# Fitting a minibinder to a muconolactone isomerase domain

How can a small helical protein cover greasy side chains while accommodating the charged and polar groups among them? This site on a muconolactone isomerase domain-containing protein from Chloroflexota mixes both kinds across helices, strands and loops.

Target sequence: MRMMLVIQFDPQHLEAMSALIPKEQEHIRELMSKGIVEAIYVSADRTVVWLIMKGESKEQLEQELSAFPLYPYMKTQFIPLV

Starting binder, 85 residues: MMSSEEEELEELIEEAASNKEAALNLFLFYAYQADPEEFLSFLEKLLEKVKKKSGDGGNEEILKIIERIMEGYKEYVEEMKKENQ

Computed backbone of the complex, before any changes:
């Protein structure tokens, strides 16, 4: 199954988030190498991130989302894709 | 003549050096879109620009944030270069 994950971050937590940025990149690159993330898009003003995710179930993709280091600072929405 | 890419990079550096929210969004953009070497290179340029603009220490918070991120990448990038030799 494929889903679009829409991510927006809370800007009030810059210092806590900055410490996690290298690990966040490591996690997203791992998911890309596994084919779980197929594509990444960023809005022109850089406030919104879209991930095209592929997996066996929504539950799997939710677990992958919860493993992002920056997950506590995200507002997220999954949109089913064909 | 500067390329449009160099002009865009300079604008991003100027924005990040003066606005913490813009800096965060830019760091996240690089984390999702760039490789570690590209991001580290950008951070080095940004650090230098912020130091020049805040010769009186006005942007100390941003400097600490940039340095913290760079520390996380330096070991990783050096390992990658060493393994590629």
């Amino acid at each position: 199954m494929r889903m679009m994950l829409v991510i927006q971050f809370d800007p009030q937590h810059l210092e806590a988030m900055s410490a996690l940025i290298p690990k966040e990149q490591e996690h997203i690159r791992e998911l890309m190498s596994k084919g779980i993330v197929e594509a990444i898009y960023v809005s022109a003003d850089r406030t919104v991130v879209w991930l095209i995710m592929k997996g066996e179930s929504k539950e799997q993709l939710e677990q992958e989302l919860s493993a992002f280091p920056l997950y506590p600072y995200m507002k997220t929405q999954f949109i089913p894709l064909v | 003549m500067m390329s449009s890419e160099e002009e865009e990079l300079e604008e991003l550096i100027e924005e990040a050096a003066s606005n913490k929210e813009a800096a965060l969004n830019l760091f996240l953009f690089y984390a999702y879109q760039a490789d570690p070497e590209e991001f580290l290179s950008f951070l080095e340029k940004l650090l230098e620009k912020v130091k020049k603009k805040s010769g009186d220490g006005g942007n100390e918070e941003i400097l600490k944030i940039i340095e913290r991120i760079m520390e996380g990448y330096k070991e990783y990038v050096e390992e990658m270069k060493k393994e590629n030799q």

All structures and binding outcomes here are computed, not measured. Each mutant is built from and compared with the template, the best design so far. Residues belong to the binder unless marked as the target's.

## L28A/A31I/F39Y

Q: What happens when helix 2 trades bulk between two positions and helix 3 gains a hydroxyl?

A: The mutant is far inferior by the score. Ala28 keeps target Phe9 but no longer reaches target Ile21. Ile31 and Tyr39 add contacts, which may not repay the lost leucine packing.

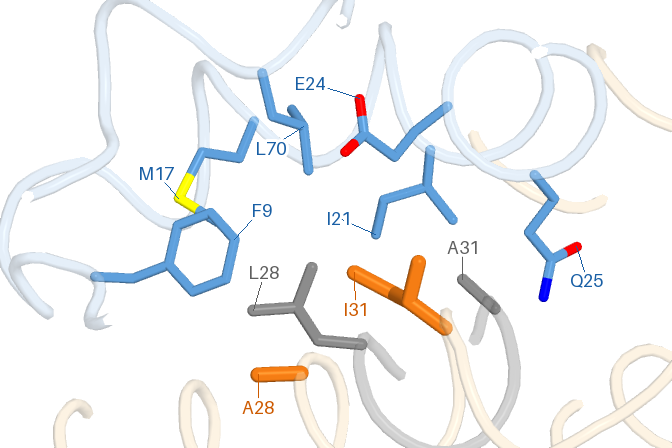
A31I and L28A near target Phe9, Ile21 and Glu24, with old side chains gray, new ones orange and target residues blue. Throughout, dashed lines are the polar contacts of just the one model drawn; some don't hold up in repeat predictions, and the text doesn't count them.

## Y30N/E61G/Y73R

Q: How does replacing two tyrosines and a glutamate fare?

A: It scores far below the template, with no reliable placement. Both tyrosines had hydrogen-bonded to target Gln25, Tyr30 through its backbone. Glu61 had no steady contact, but glycine could destabilize helix 4.

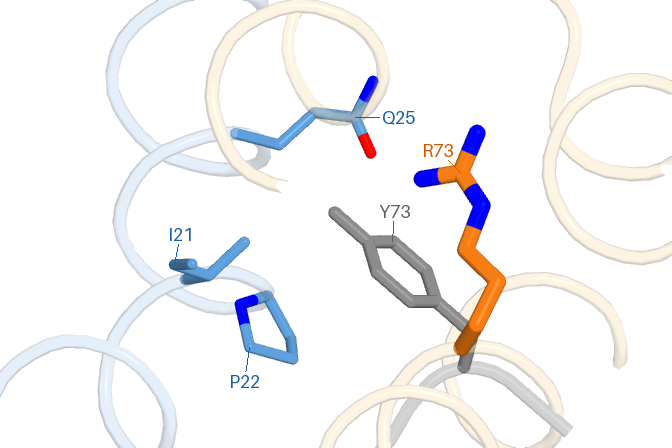
Y73R, overlaid on the template's pose, near target Pro22 and Gln25.

## L26D/Q33K/I65K

Q: What do three new charges do?

A: They give a far inferior score and an uncertain pose. Leu26 and Ile65 had packed against target Arg46 and Leu14, while Gln33 hydrogen-bonded to target Ile40's backbone. Charges may be costly to bury here.

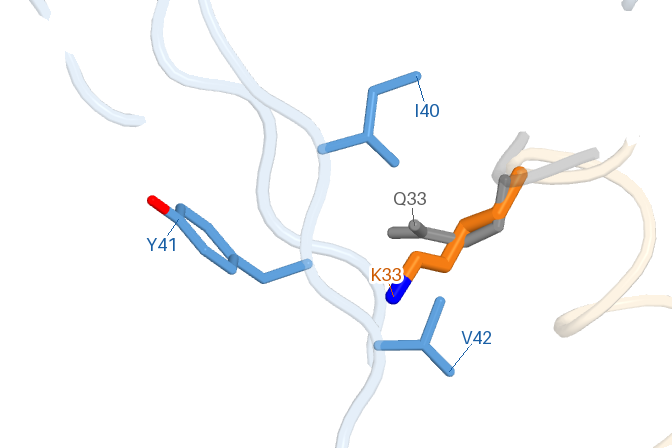
Q33K beside target Ile40, Tyr41 and Val42.

## L28F/A31Y/Y32F

Q: How does a more aromatic helix 2 compare?

A: By the score it is far inferior, and it cannot be placed confidently. Phe32 lacks the hydroxyl with which tyrosine can bond to target Glu24, and new rings at 28 and 31 may crowd target Ile21.

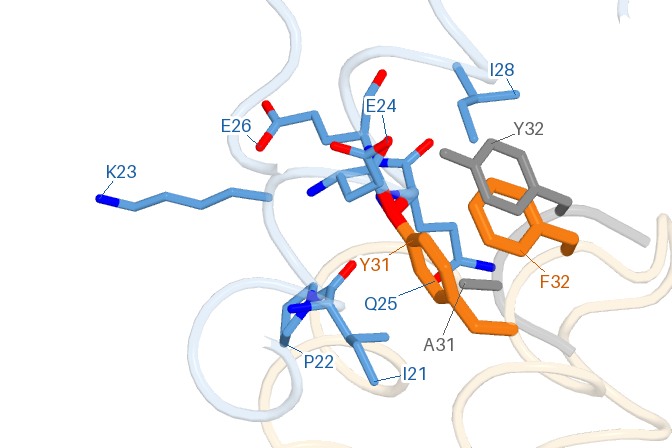
Y32F and A31Y near target Ile21, Glu24 and Gln25.

## E15I/L26W/P36Y

Q: What follows from large or greasy substitutions in three helices?

A: The score is inferior. Ile15 forfeits a salt bridge to target Arg46, although Glu11 forms one and Trp26 still packs there. Tyr36 only grazes the target where proline rested on target Gln25 and Arg29, possibly a poorer fit.

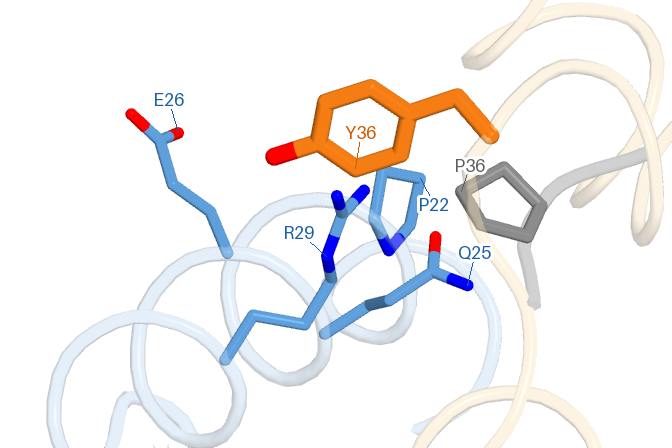
P36Y near target Gln25, Glu26 and Arg29.

## Y32V/Q33Y/I69T

Q: What if tyrosine moves along one position and helix 4 gains a threonine?

A: This mutant is far inferior by the score, with no dependable pose. Valine probably cannot fill Tyr32's pocket, lined by target Phe9, Ile28, Ile40 and Val49. Threonine also offers target Ile21 less nonpolar surface than Ile69 does.

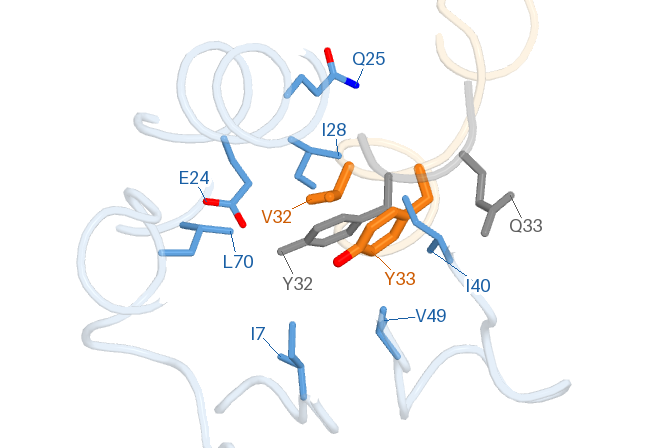
Y32V and Q33Y near target Glu24, Ile28 and Ile40.

## L12V/L24A/L26F

Q: How does exchanging three leucines turn out?

A: The score drops far below the template's. Ala24 retains target Leu14 but loses target Pro11 and Met17, plausibly leaving a gap. Phe26 preserves packing on target Arg46, and position 12 was only marginally involved.

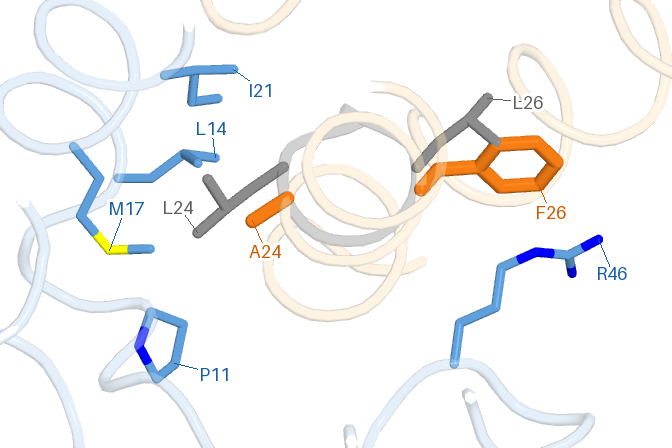
L24A and L26F near target Pro11, Leu14 and Arg46.

## N25A/A31I/D35E

Q: What do a more nonpolar helix 2 and a longer loop acid achieve?

A: The mutant is superior by the score and becomes the template. Ile31 adds packing on target Ile21, Glu24 and Gln25, and Ala25 still meets target Arg46. Glu35 forms a salt bridge with target Arg29, which the shorter aspartate only brushed. A31I also appeared in the first mutant, so its companions evidently matter.

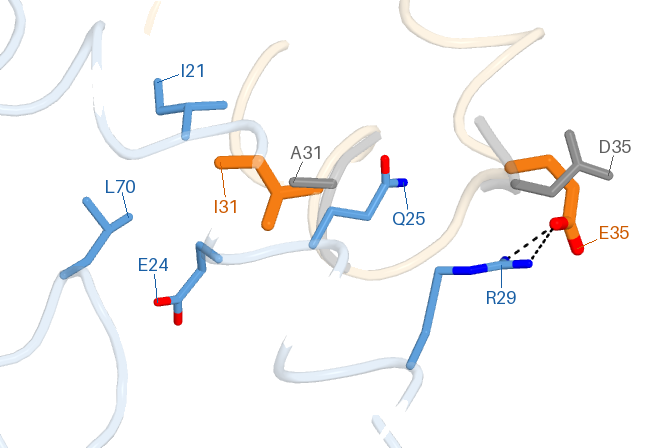
A31I and D35E near target Ile21, Gln25 and Arg29.

## R68I/G72A/Y76W

Q: What comes of remodelling one face of helix 4?

A: A superior score makes this the new template. Arg68 had packed on target Ser18; Ile68 also covers target Glu15 and Ala19. Ala72 meets target Ala19 and Pro22, where glycine hardly made contact. Trp76 packs on target Pro22 and hydrogen-bonds to target Glu26, replacing tyrosine's bond to target Arg29. Fuller coverage and alanine's helix preference may both contribute.

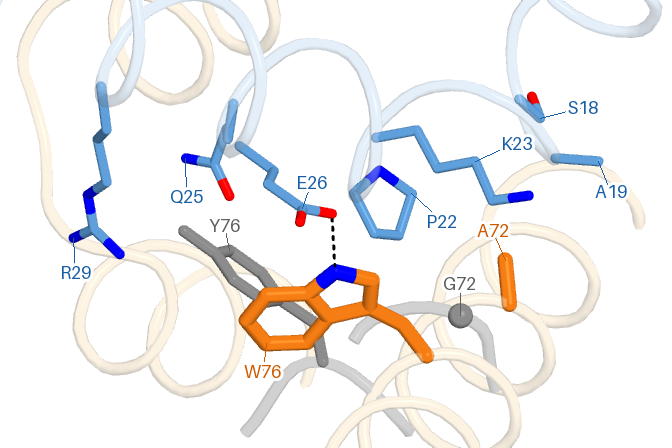
Y76W and G72A near target Ala19, Pro22 and Glu26.

## F27Y/Y32W/A34H

Q: How do three larger side chains fare?

A: They leave the mutant far inferior by the score. Trp32 occupies tyrosine's pocket but loses the hydrogen bond to target Glu24, a plausible cost. Tyr27 shifts from target Leu14 to Ile21, while His34 retains the backbone bond to target Gln25.

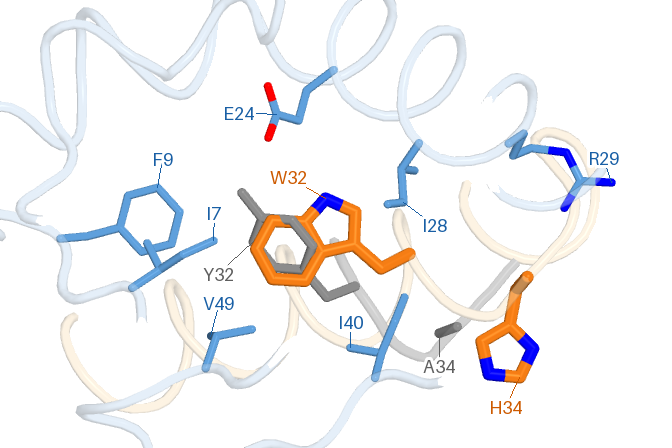
Y32W and A34H near target Phe9, Glu24 and Arg29.

## L12Y/A23L/L28I

Q: What about two enlargements and a leucine isomer?

A: The score marks this as inferior. Tyr12 and Leu23 gain packing on target Arg46 and Leu14, but Ile28 loses target Val49, and Ala34's backbone bond disappears. Branching nearer the backbone may suit position 28 less well.

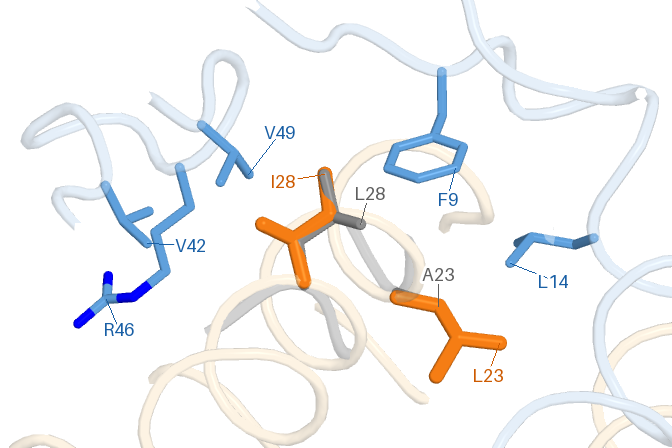
L28I and A23L near target Phe9, Leu14 and Val49.

## E21K/I69F/E79Y

Q: What happens with one charge reversed and two rings added?

A: The result is far inferior by the score, its pose unresolved. Glu21 had rested on target Pro11. Tyr79 cannot reproduce glutamate's salt bridge to target Lys23, and Phe69 may be too bulky against target Ser18 and Ile21.

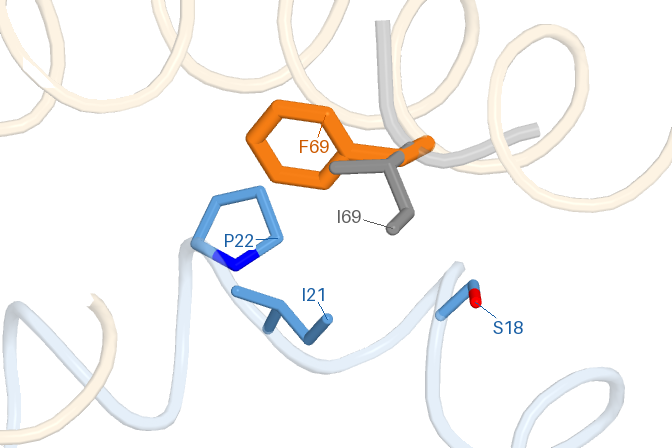
I69F beside target Ser18, Ile21 and Pro22.

## E21R/L24Y/L26K

Q: How do two positive charges and a tyrosine affect helix 2?

A: The mutant scores far beneath the template. Neither Arg21 nor Lys26 holds a steady contact. Tyr24 swaps target Phe9 and Pro11 for Met17, and Phe27 and Leu28 also lose packing, suggesting a disturbed fit.

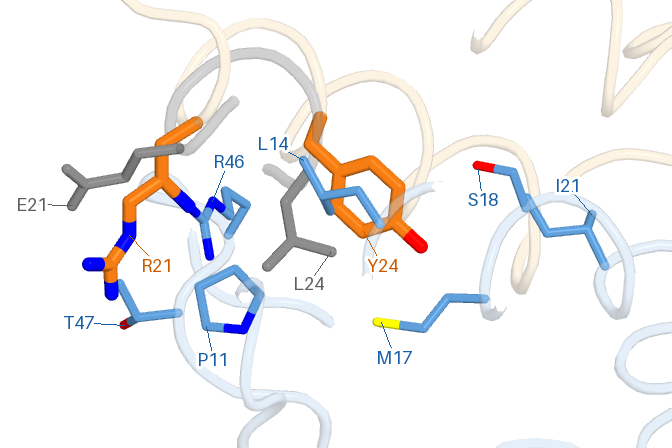
L24Y and E21R near target Pro11, Leu14 and Met17.

## L28M/P36Q/I65Q

Q: What do three flexible side chains bring?

A: They bring a far inferior score, despite new hydrogen bonds from Gln36 to target Gln25 and from Gln65 to target Ser18 and Glu15's backbone. Met28 trades target Val49 for Met17, and Tyr32 loses target Ile28. The lost packing may outweigh these bonds.

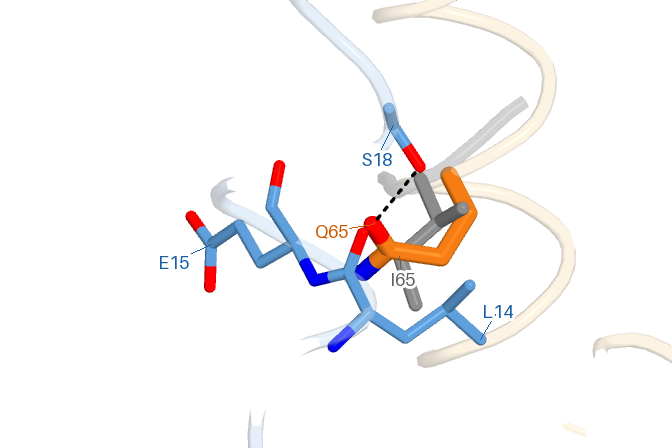
I65Q beside target Leu14, Glu15 and Ser18.

## E21A/A25N/I31L

Q: What if Asn25 returns alongside two other helix 2 substitutions?

A: By the score, the mutant is inferior. All three positions keep their partners, and Leu31 adds target Glu24 and Gln25, so these contacts do not explain the decline. Elsewhere, Leu28 loses target Val49 and Tyr32 loses target Phe9, which may matter.

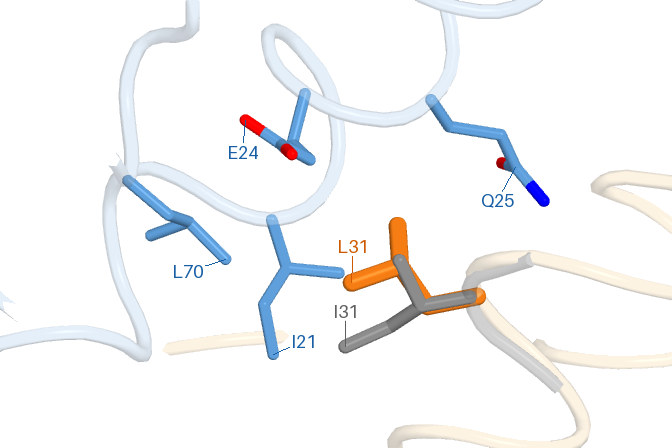
I31L near target Ile21, Glu24 and Gln25.

## Y30T/I31T/Y32I

Q: How does a run of beta-branched residues compare?

A: Its score is far inferior. Thr30 loses the backbone bond to target Gln25, and Thr31 leaves target Ile21. Ile32 touches target Ile28 and Ile40 but gives up target Phe9, Glu24 and Val49, probably underfilling the pocket.

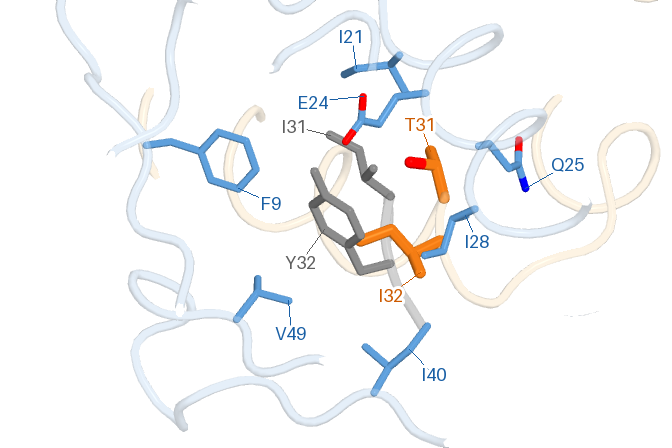
Y32I and I31T near target Phe9, Ile21 and Glu24.

## What this target wants

The best design carries N25A/A31I/D35E and R68I/G72A/Y76W. It is far superior to the start by the score, with a confidently predicted interface.

Final binder: MMSSEEEELEELIEEAASNKEAALALFLFYIYQAEPEEFLSFLEKLLEKVKKKSGDGGNEEILKIIEIIMEAYKEWVEEMKKENQ

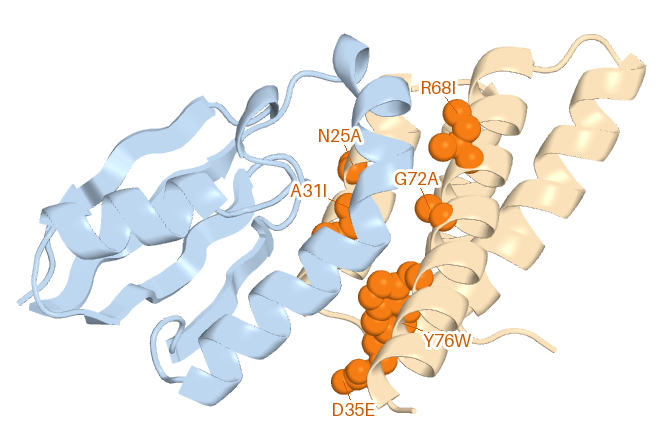
The final complex, with the target pale blue, the binder pale orange and side chains changed from the start as orange spheres.

Substitutions always came in threes, so individual preferences are inferences. The predictions favor leucines at 24 and 28 against target Phe9, and tyrosine at 32, combining pocket packing with a hydrogen bond to target Glu24. Every mutant replacing any of these scores lower.

They also favor isoleucines at 31, 65, 68 and 69, with a small Ala72 and a broad Trp76, along the target helix from Leu14 to Glu26. Polar partners complete the fit: Gln33 for target Ile40's backbone, Tyr73 for target Gln25, and glutamates at 35 and 79 for target Arg29 and Lys23.

The predictions disfavor shrinking or reshaping the central side chains, replacing Pro36, and putting charged or polar groups in place of the helix 4 isoleucines at 65 and 69.